# Side-chain swaps in a nanobody against 7,8-dihydroneopterin aldolase

Target, 7,8-dihydroneopterin aldolase from Cyanophyceae: MTNNMLTLKREEKGQKKDKNYVDFAVFEIENLRLRTVIGFNDWERENKQDVIVNIKAKFKVGKAAQTDRVEDTVNYKTIVKQVINLVEKSDCNLLETLAQMILDIVMENPLIVWAKVKVDKPFALRFADSVSIKLKATR

Starting nanobody (numbered sequentially, not by an antibody scheme): QVQLQESGGGLVQPGGSLRLSCAASGSTKNILRMGWYRQAPGKQREPVAISSLFSPPTYAEPVKGRFTISRDNAQNKVYLQMNSLKPEDTAVYYCWLRRLGRLDESWGQGTQVTVSS

Structure prediction before any mutation:
């Protein structure tokens, strides 16, 4: 039984080594705070609301750890810029739709093995701090 | 609803060139991927060239170096430049797209390309 839950294979410590033992990594974009039109009620169609975006993605490291070149890895600054631009111009009725659009952006990079997206709509409900939708895609 | 209209198909001699065009109309906001599939008689429909909004275009191995896809996002059009055509390229070519945040796909009716002497 191996421990393969989206972490580096640390259980292989002390074993005879391939020169490149790091195969995968995970990056996170935490609490990206944006404003957009979201929801189906009349007021929501005309007014922007706060949303909080969280992205977590596993990707293949490949040669990037040896080359130290940005073109050999996932450029999460580019992903963030694309997500910001998309979200701020969007006018989705459903959180599910917005989350799927963000997930599509992340999954366009072929190095991504899986991605998870959470979109929060803070203070959208009277007695809750937030309502949120989480989506996952695996390649 | 998205409607796709292909044009530019026809009969061409081996070694010749054709340029296919596809225009999308209707609900065309946020097109993520747009491109071309083909289906030869008795074969399954296969991808040929796909343009993506956020990544480089992809090509089927038999067409690499001969076919070039390009996309006009302002007019919601996609083009396929087909050079050095071979008889095995004979097929119905279908325009295809997928919108960002949607799982459904849209297909054109297809345009015939015939490569023959």
């Amino acid at each position: 039984m191996t421990n393969n839950m989206l972490t580096l294979k640390r259980e292989e410590k002390g074993q005879k080594k391939d020169k490149n033992y790091v195969d995968f990594a995970v990056f996170e974009i935490e609490n990206l705070r944006l404003r957009t039109v979201i929801g189906f009620n009349d007021w929501e169609r005309e007014n922007k609301q706060d949303v909080i975006v969280n992205i977590k993605a596993k990707f293949k490291v490949g040669k990037a750890a040896q080359t130290d070149r940005v073109e050999d890895t996932v450029n999460y600054k580019t992903i963030v810029k694309q997500v910001i631009n998309l979200v701020e111009k969007s006018d989705c009725n459903l959180l599910e739709t917005l989350a799927q659009m963000i997930l599509d952006i992340v999954m366009e990079n072929p190095l991504i093995v899986w991605a998870k997206v959470k979109v929060d709509k803070p203070f959208a409900l009277r007695f809750a701090d937030s309502v949120s939708i989480k989506l996952k895609a695996t390649r | 609803q998205v409607q796709l209209q292909e044009s530019g198909g026809g009969l061409v001699q081996p070694g010749g060139s054709l340029r296919l065009s596809c225009a999308a109309s209707g609900s065309t906001k946020n097109i993520l991927r747009m491109g071309w599939y083909r289906q030869a008689p008795g074969k399954q429909r296969e991808p040929v060239a796909i343009s993506s909004l956020f990544s480089p275009p992809t090509y089927a191995e038999p067409v690499k170096g001969r076919f070039t896809i390009s996309r006009d996002n302002a007019q919601n059009k996609v083009y396929l430049q087909m050079n050095s055509l071979k008889p095995e390229d004979t097929a119905v070519y279908y325009c295809w797209l997928r919108r960002l945040g949607r799982l459904d796909e849209s297909w054109g009716q297809g345009t015939q390309v015939t490569v023959s002497s």

Structures and outcomes were computed rather than measured, each effect reflecting how a prediction model judged the interface.

## Trial 1: S55D + R98N

S55D in CDR2 and R98N in CDR3 lowered predicted affinity relative to the starting nanobody, which remained the reference, meaning the best design so far. The swaps added a negative charge and removed a positive one. Neither design could be placed reliably on the target, so contacts offered no explanation.

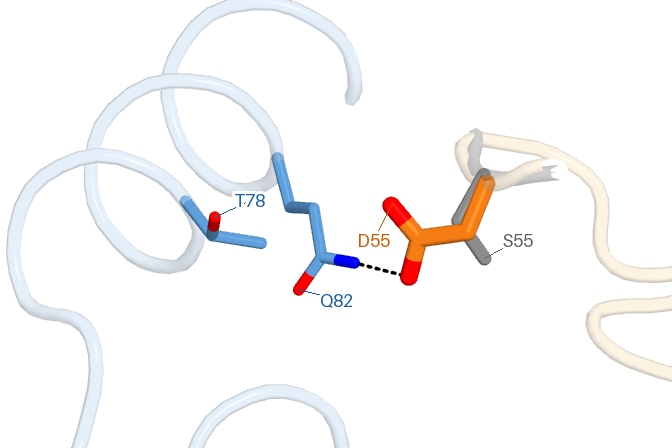
S55D near target Thr78 and Gln82, with the old binder laid onto the new pose; in close-ups, old side chains are gray, new ones orange and target residues blue. Only one of the repeated predictions is pictured each time, with dashes for its possible hydrogen bonds; the text goes by what most predictions agree on, which may be fewer bonds.

## Trial 2: G101K + R102S

The CDR3 pair G101K + R102S came out behind in the prediction and was dropped. It moved a positive charge one position along the loop and removed a flexible glycine. The binding mode remained uncertain, leaving the loss unexplained.

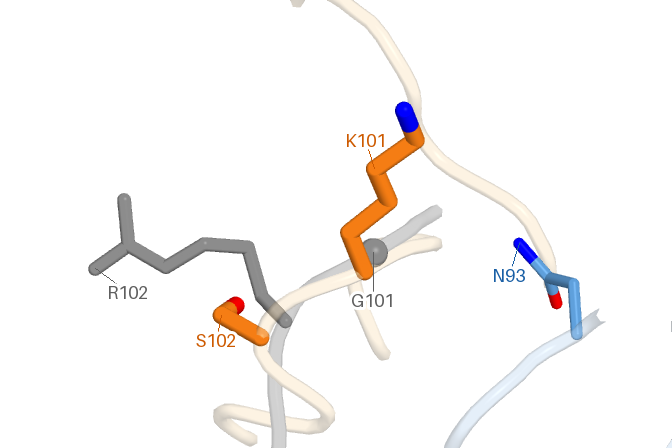
G101K + R102S near target Asn93, with the old binder laid onto the new pose.

## Trial 3: N30F + L103S

N30F in CDR1 with L103S in CDR3 was predicted to strengthen binding and became the reference. The nanobody now took a defined position, with its Phe30 against target Leu86, Lys89, Ser90 and Met101. An aromatic ring can cover leucine, methionine and the hydrocarbon stem of lysine better than a small polar amide can. Binder Ser103 made no consistent contact, so Phe30 was the likelier contributor, although the swaps were not tested apart.

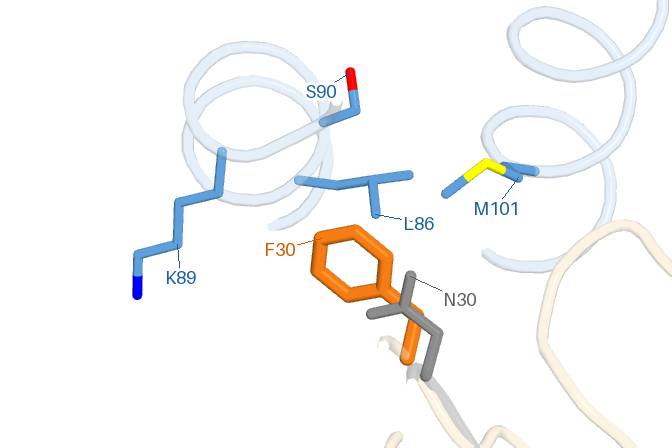
N30F with target Leu86, Lys89, Ser90 and Met101.

## Trial 4: F54L + S55F

Predicted affinity was lower with F54L + S55F in CDR2, and the reference stood. Binder Phe54 had rested against target Gln82, Ile105 and Glu108, while binder Ser55 hydrogen-bonded to that glutamate. Phenylalanine could not supply the serine's bond, but the variant had no reliable placement from which to judge whether that mattered.

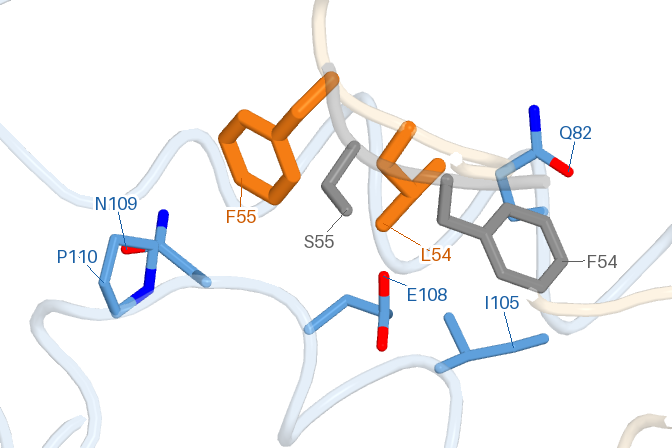
F54L + S55F with target Gln82, Ile105, Glu108, Asn109 and Pro110.

## Trial 5: K29N + G101E

K29N in CDR1 with G101E in CDR3 came out far behind in the prediction and was discarded. Binder Lys29 had formed a salt bridge with target Asp91 and a hydrogen bond to the backbone of target Lys89. The backbone of binder Gly101 had hydrogen-bonded to target Asp104. Losing the salt bridge and bringing a carboxylate near Asp104 were both plausible reasons why the model could no longer settle on a pose.

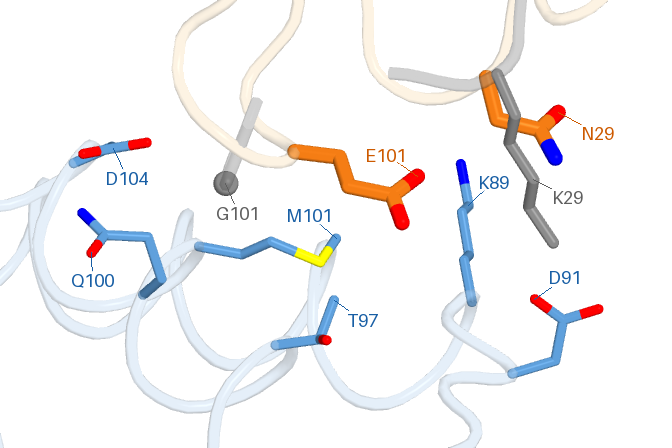
K29N + G101E with target Lys89, Asp91, Gln100, Met101 and Asp104.

## Trial 6: L100S + G101E

The CDR3 swaps L100S + G101E were predicted to weaken binding greatly, leaving the reference unchanged. Binder Leu100 had lain against target Leu86, Met101 and Asp104, a partly hydrophobic surface that a small polar serine would cover poorly. The placement again became uncertain. Binder Glu101 was common to this loss and the previous one, though its partner swap could have accounted for either.

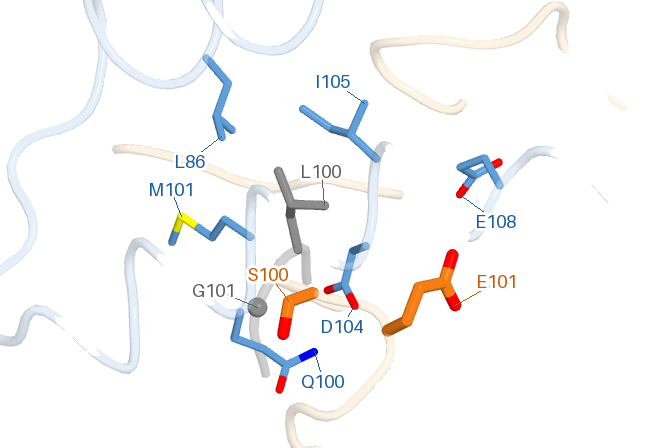
L100S + G101E with target Leu86, Met101, Asp104 and Ile105.

## Trial 7: S52E + G101D

With S52E in CDR2 and G101D in CDR3, predicted affinity was far lower, and neither was kept. Binder Ser52 had hydrogen-bonded to target Glu108, as the binder's Gly101 backbone had to target Asp104. Each swap thus put an acid where the binder had faced an acid. Repulsion was a reasonable inference, without a dependable structure to confirm it.

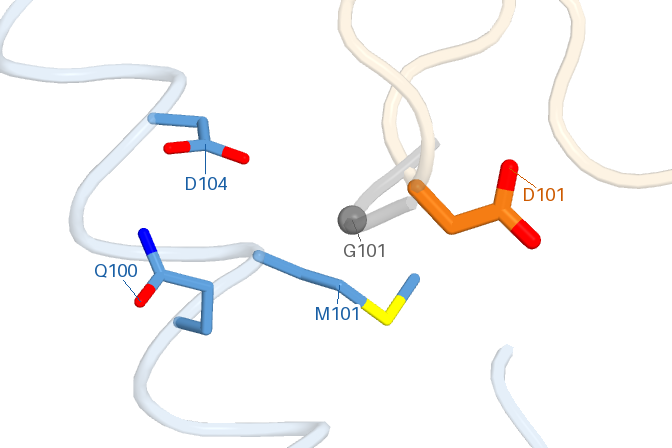
G101D with target Gln100, Met101 and Asp104.

## Trial 8: T28V + F54L + S55F

T28V in CDR1, combined with F54L + S55F in CDR2, came out ahead in the prediction, and all three entered the reference. Binder Leu54 kept the phenylalanine's contacts with target Gln82, Ile105 and Glu108 and also reached Thr78 and Ile79, suggesting that its branched tip fitted this helical surface. Binder Phe55 lay against target Asn109 and Pro110, proline being a common partner for aromatic rings. The hydrogen bonds from binder positions 52 and 55 to target Glu108 were lost.

The same CDR2 pair had lost in trial 4, so T28V made the difference in this setting. Neither threonine nor valine at that position touched the target consistently. An indirect effect on loop shape was possible, but the contacts did not explain the reversal.

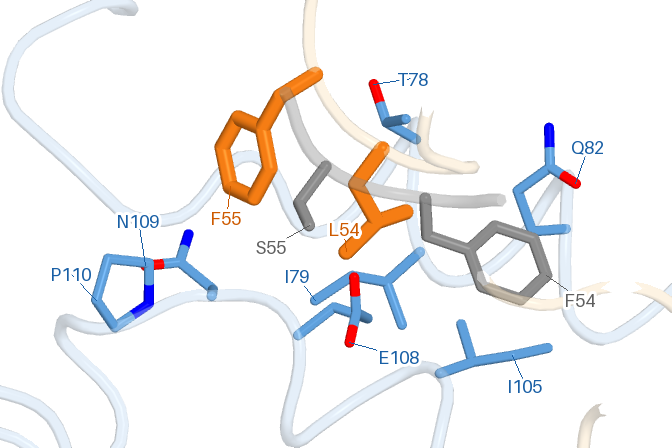
F54L + S55F with target Thr78, Ile79, Gln82, Ile105, Glu108, Asn109 and Pro110.

## Trial 9: R33Y + F55L + G101V

R33Y + F55L + G101V, one swap in each CDR, sharply lowered predicted affinity and was set aside. Tyrosine could not replace the salt bridge from binder Arg33 to target Glu108, and leucine offered target Asn109 and Pro110 no ring. Valine might have strained the backbone that hydrogen-bonded to target Asp104. With no trustworthy pose, these possibilities stayed open. Basic, acidic and hydrophobic replacements of binder Gly101 had all appeared in losing variants, suggesting a need for glycine's small size or flexibility, though none was tested alone.

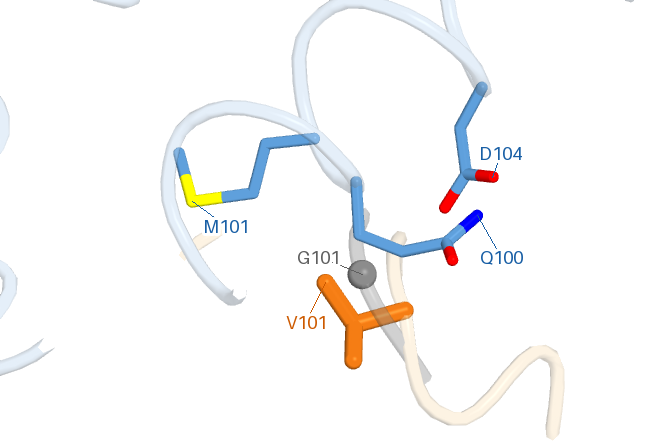
G101V with target Gln100, Met101 and Asp104.

## Trial 10: L32N + R33G

The CDR1 pair L32N + R33G fell far behind the reference in the prediction and was dropped. Binder Leu32 had leaned on target Asp104 and Glu108, whereas Asn32 met only Glu108, adding a hydrogen bond to it. Binder Gly33 made no lasting contact in place of the arginine's packing and salt bridge with Glu108. A neutral hydrogen bond apparently could not make up for the lost charge pair and surface coverage.

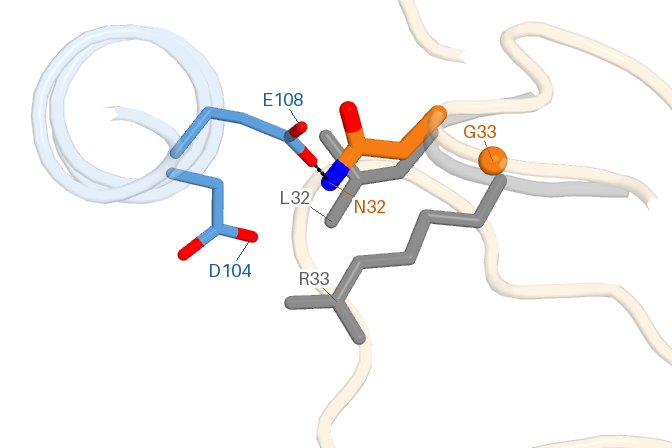
L32N + R33G with target Asp104 and Glu108.

## Trial 11: R33F + L53D

R33F in CDR1 with L53D in CDR2 was predicted to weaken binding severely, so the reference held. Phenylalanine removed the charge that had paired with target Glu108, and aspartate replaced a leucine that had sat against target Gln82. The variant could not be positioned with confidence. Tyrosine, glycine and phenylalanine at binder position 33 had each accompanied a large loss, consistent with an important salt bridge, although other swaps were always present.

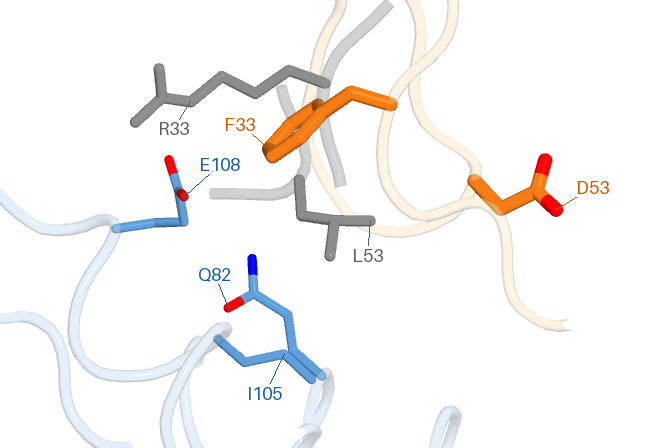
R33F + L53D with target Gln82, Ile105 and Glu108.

## Trial 12: L32F + L54F

Predicted affinity was lower for L32F in CDR1 with L54F in CDR2, and the pair was not kept. Binder Phe32 retained the leucine's contacts with target Asp104 and Glu108. Binder Phe54 kept target Gln82 and Ile105 but lost Thr78, Ile79 and Glu108. The nanobody shifted, and its Phe55 came against Glu108. The larger, flatter rings may have fitted the helices less well than the leucines did.

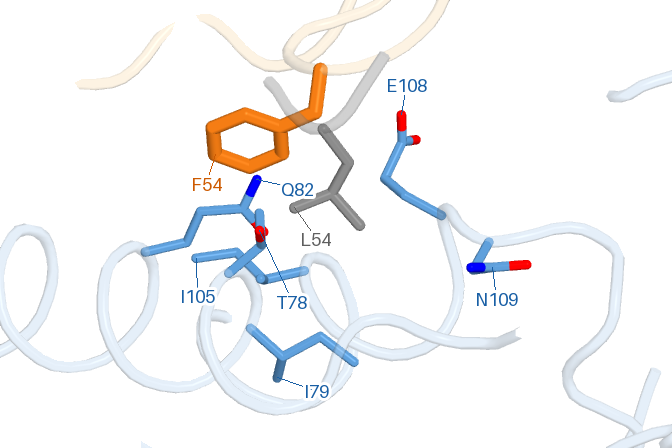
L54F with target Thr78, Ile79, Gln82, Ile105, Glu108 and Asn109.

## Trial 13: S52T + L54V

S52T + L54V in CDR2 came out behind in the prediction, leaving the reference in place. Binder Thr52, like the serine, only grazed target Glu108. Binder Val54 still met target Thr78, Gln82 and Glu108 but no longer Ile79 or Ile105, and binder Leu32 lost touch with target Asp104. Valine, one carbon shorter than leucine, probably lacked the reach for those hydrophobic partners.

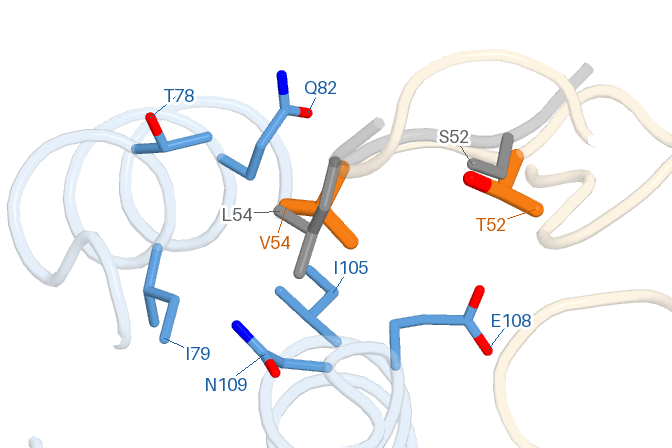
S52T + L54V with target Thr78, Ile79, Gln82, Ile105, Glu108 and Asn109.

## Trial 14: F30M + L32I + L53I

F30M + L32I in CDR1, together with L53I in CDR2, gave much lower predicted affinity and were discarded. Binder Phe30 had covered target Leu86, Lys89, Ser90 and Met101, while the two leucines had met target Asp104, Glu108 and Gln82 between them. All three replacements were hydrophobic, yet the binding mode became uncertain. Shape may therefore have mattered, since methionine lacks a ring and isoleucine branches closer to the backbone than leucine.

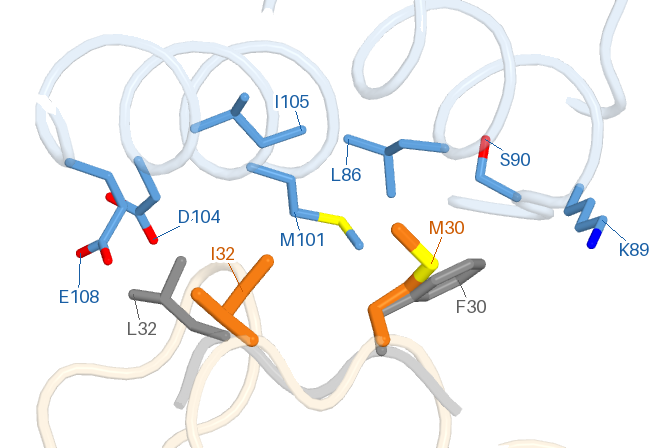
F30M + L32I near target Leu86, Lys89, Ser90, Met101, Asp104 and Glu108, with the variant laid onto the earlier design's pose.

## Trial 15: W96R + R102H

The CDR3 swaps W96R + R102H raised predicted affinity and were carried into the reference. Binder position 96 had no stable target contact before or after, and binder His102 only brushed target Asp104, as the arginine had. Elsewhere, binder Ser52 and Phe55 settled against target Glu108, binder Leu54 reached target Asn109, and binder Phe30 lost target Met101. This suggested an indirect adjustment of the fit, but the swapped residues' own contacts did not explain the gain.

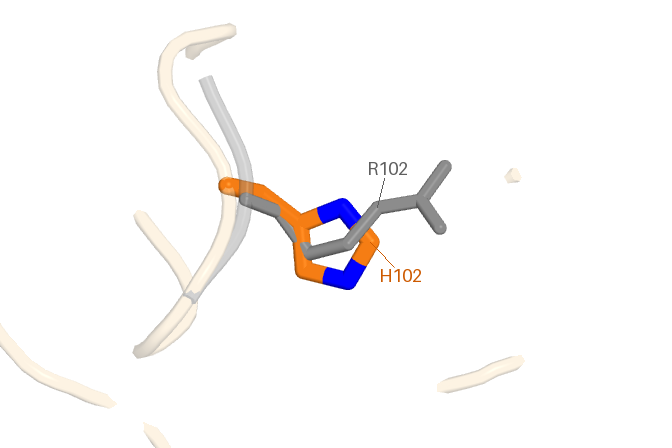
R102H, with no target residue near enough to be drawn.

## The resulting design and what the predictions favored

The design from trial 15 was the best overall, far ahead of the start in the prediction and with a confidently modelled interface. It carried T28V + N30F + F54L + S55F + W96R + R102H + L103S.

Final sequence: QVQLQESGGGLVQPGGSLRLSCAASGSVKFILRMGWYRQAPGKQREPVAISSLLFPPTYAEPVKGRFTISRDNAQNKVYLQMNSLKPEDTAVYYCRLRRLGHSDESWGQGTQVTVSS

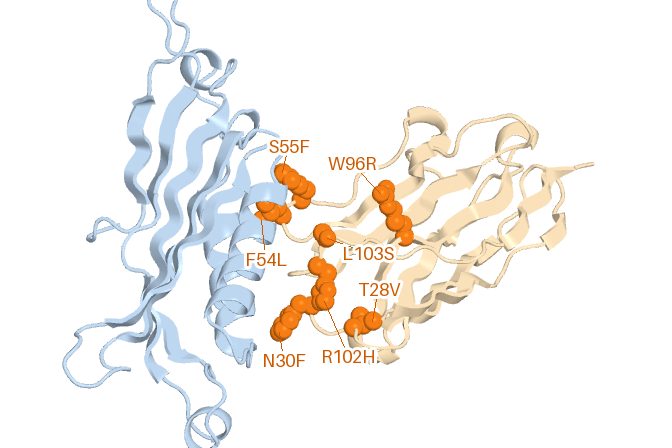
The whole final complex, with the target pale blue, the binder pale orange and side chains that differ from the start as orange spheres.

The predictions favored closely fitting hydrophobic side chains across the target's helices and adjoining loops. Aromatic rings at binder positions 30 and 55 covered the regions around target Leu86 and Pro110, respectively. Leucine at binder position 54 reached both target Ile79 and Ile105, and binder leucines 32, 53 and 100 extended the packing. The target's acids were met by complementary binder groups: Lys29 for Asp91, Arg33 for Glu108 and the Gly101 backbone for Asp104. Binder Val28, though out of steady contact, was favored alongside Leu54 and Phe55.

The predictions disfavored variants that put acids opposite target Asp104 or Glu108, removed either salt bridge, replaced binder Gly101, or gave the interface leucines a different polarity or shape. Because the swaps came in groups, most of these single-position preferences remained inferences.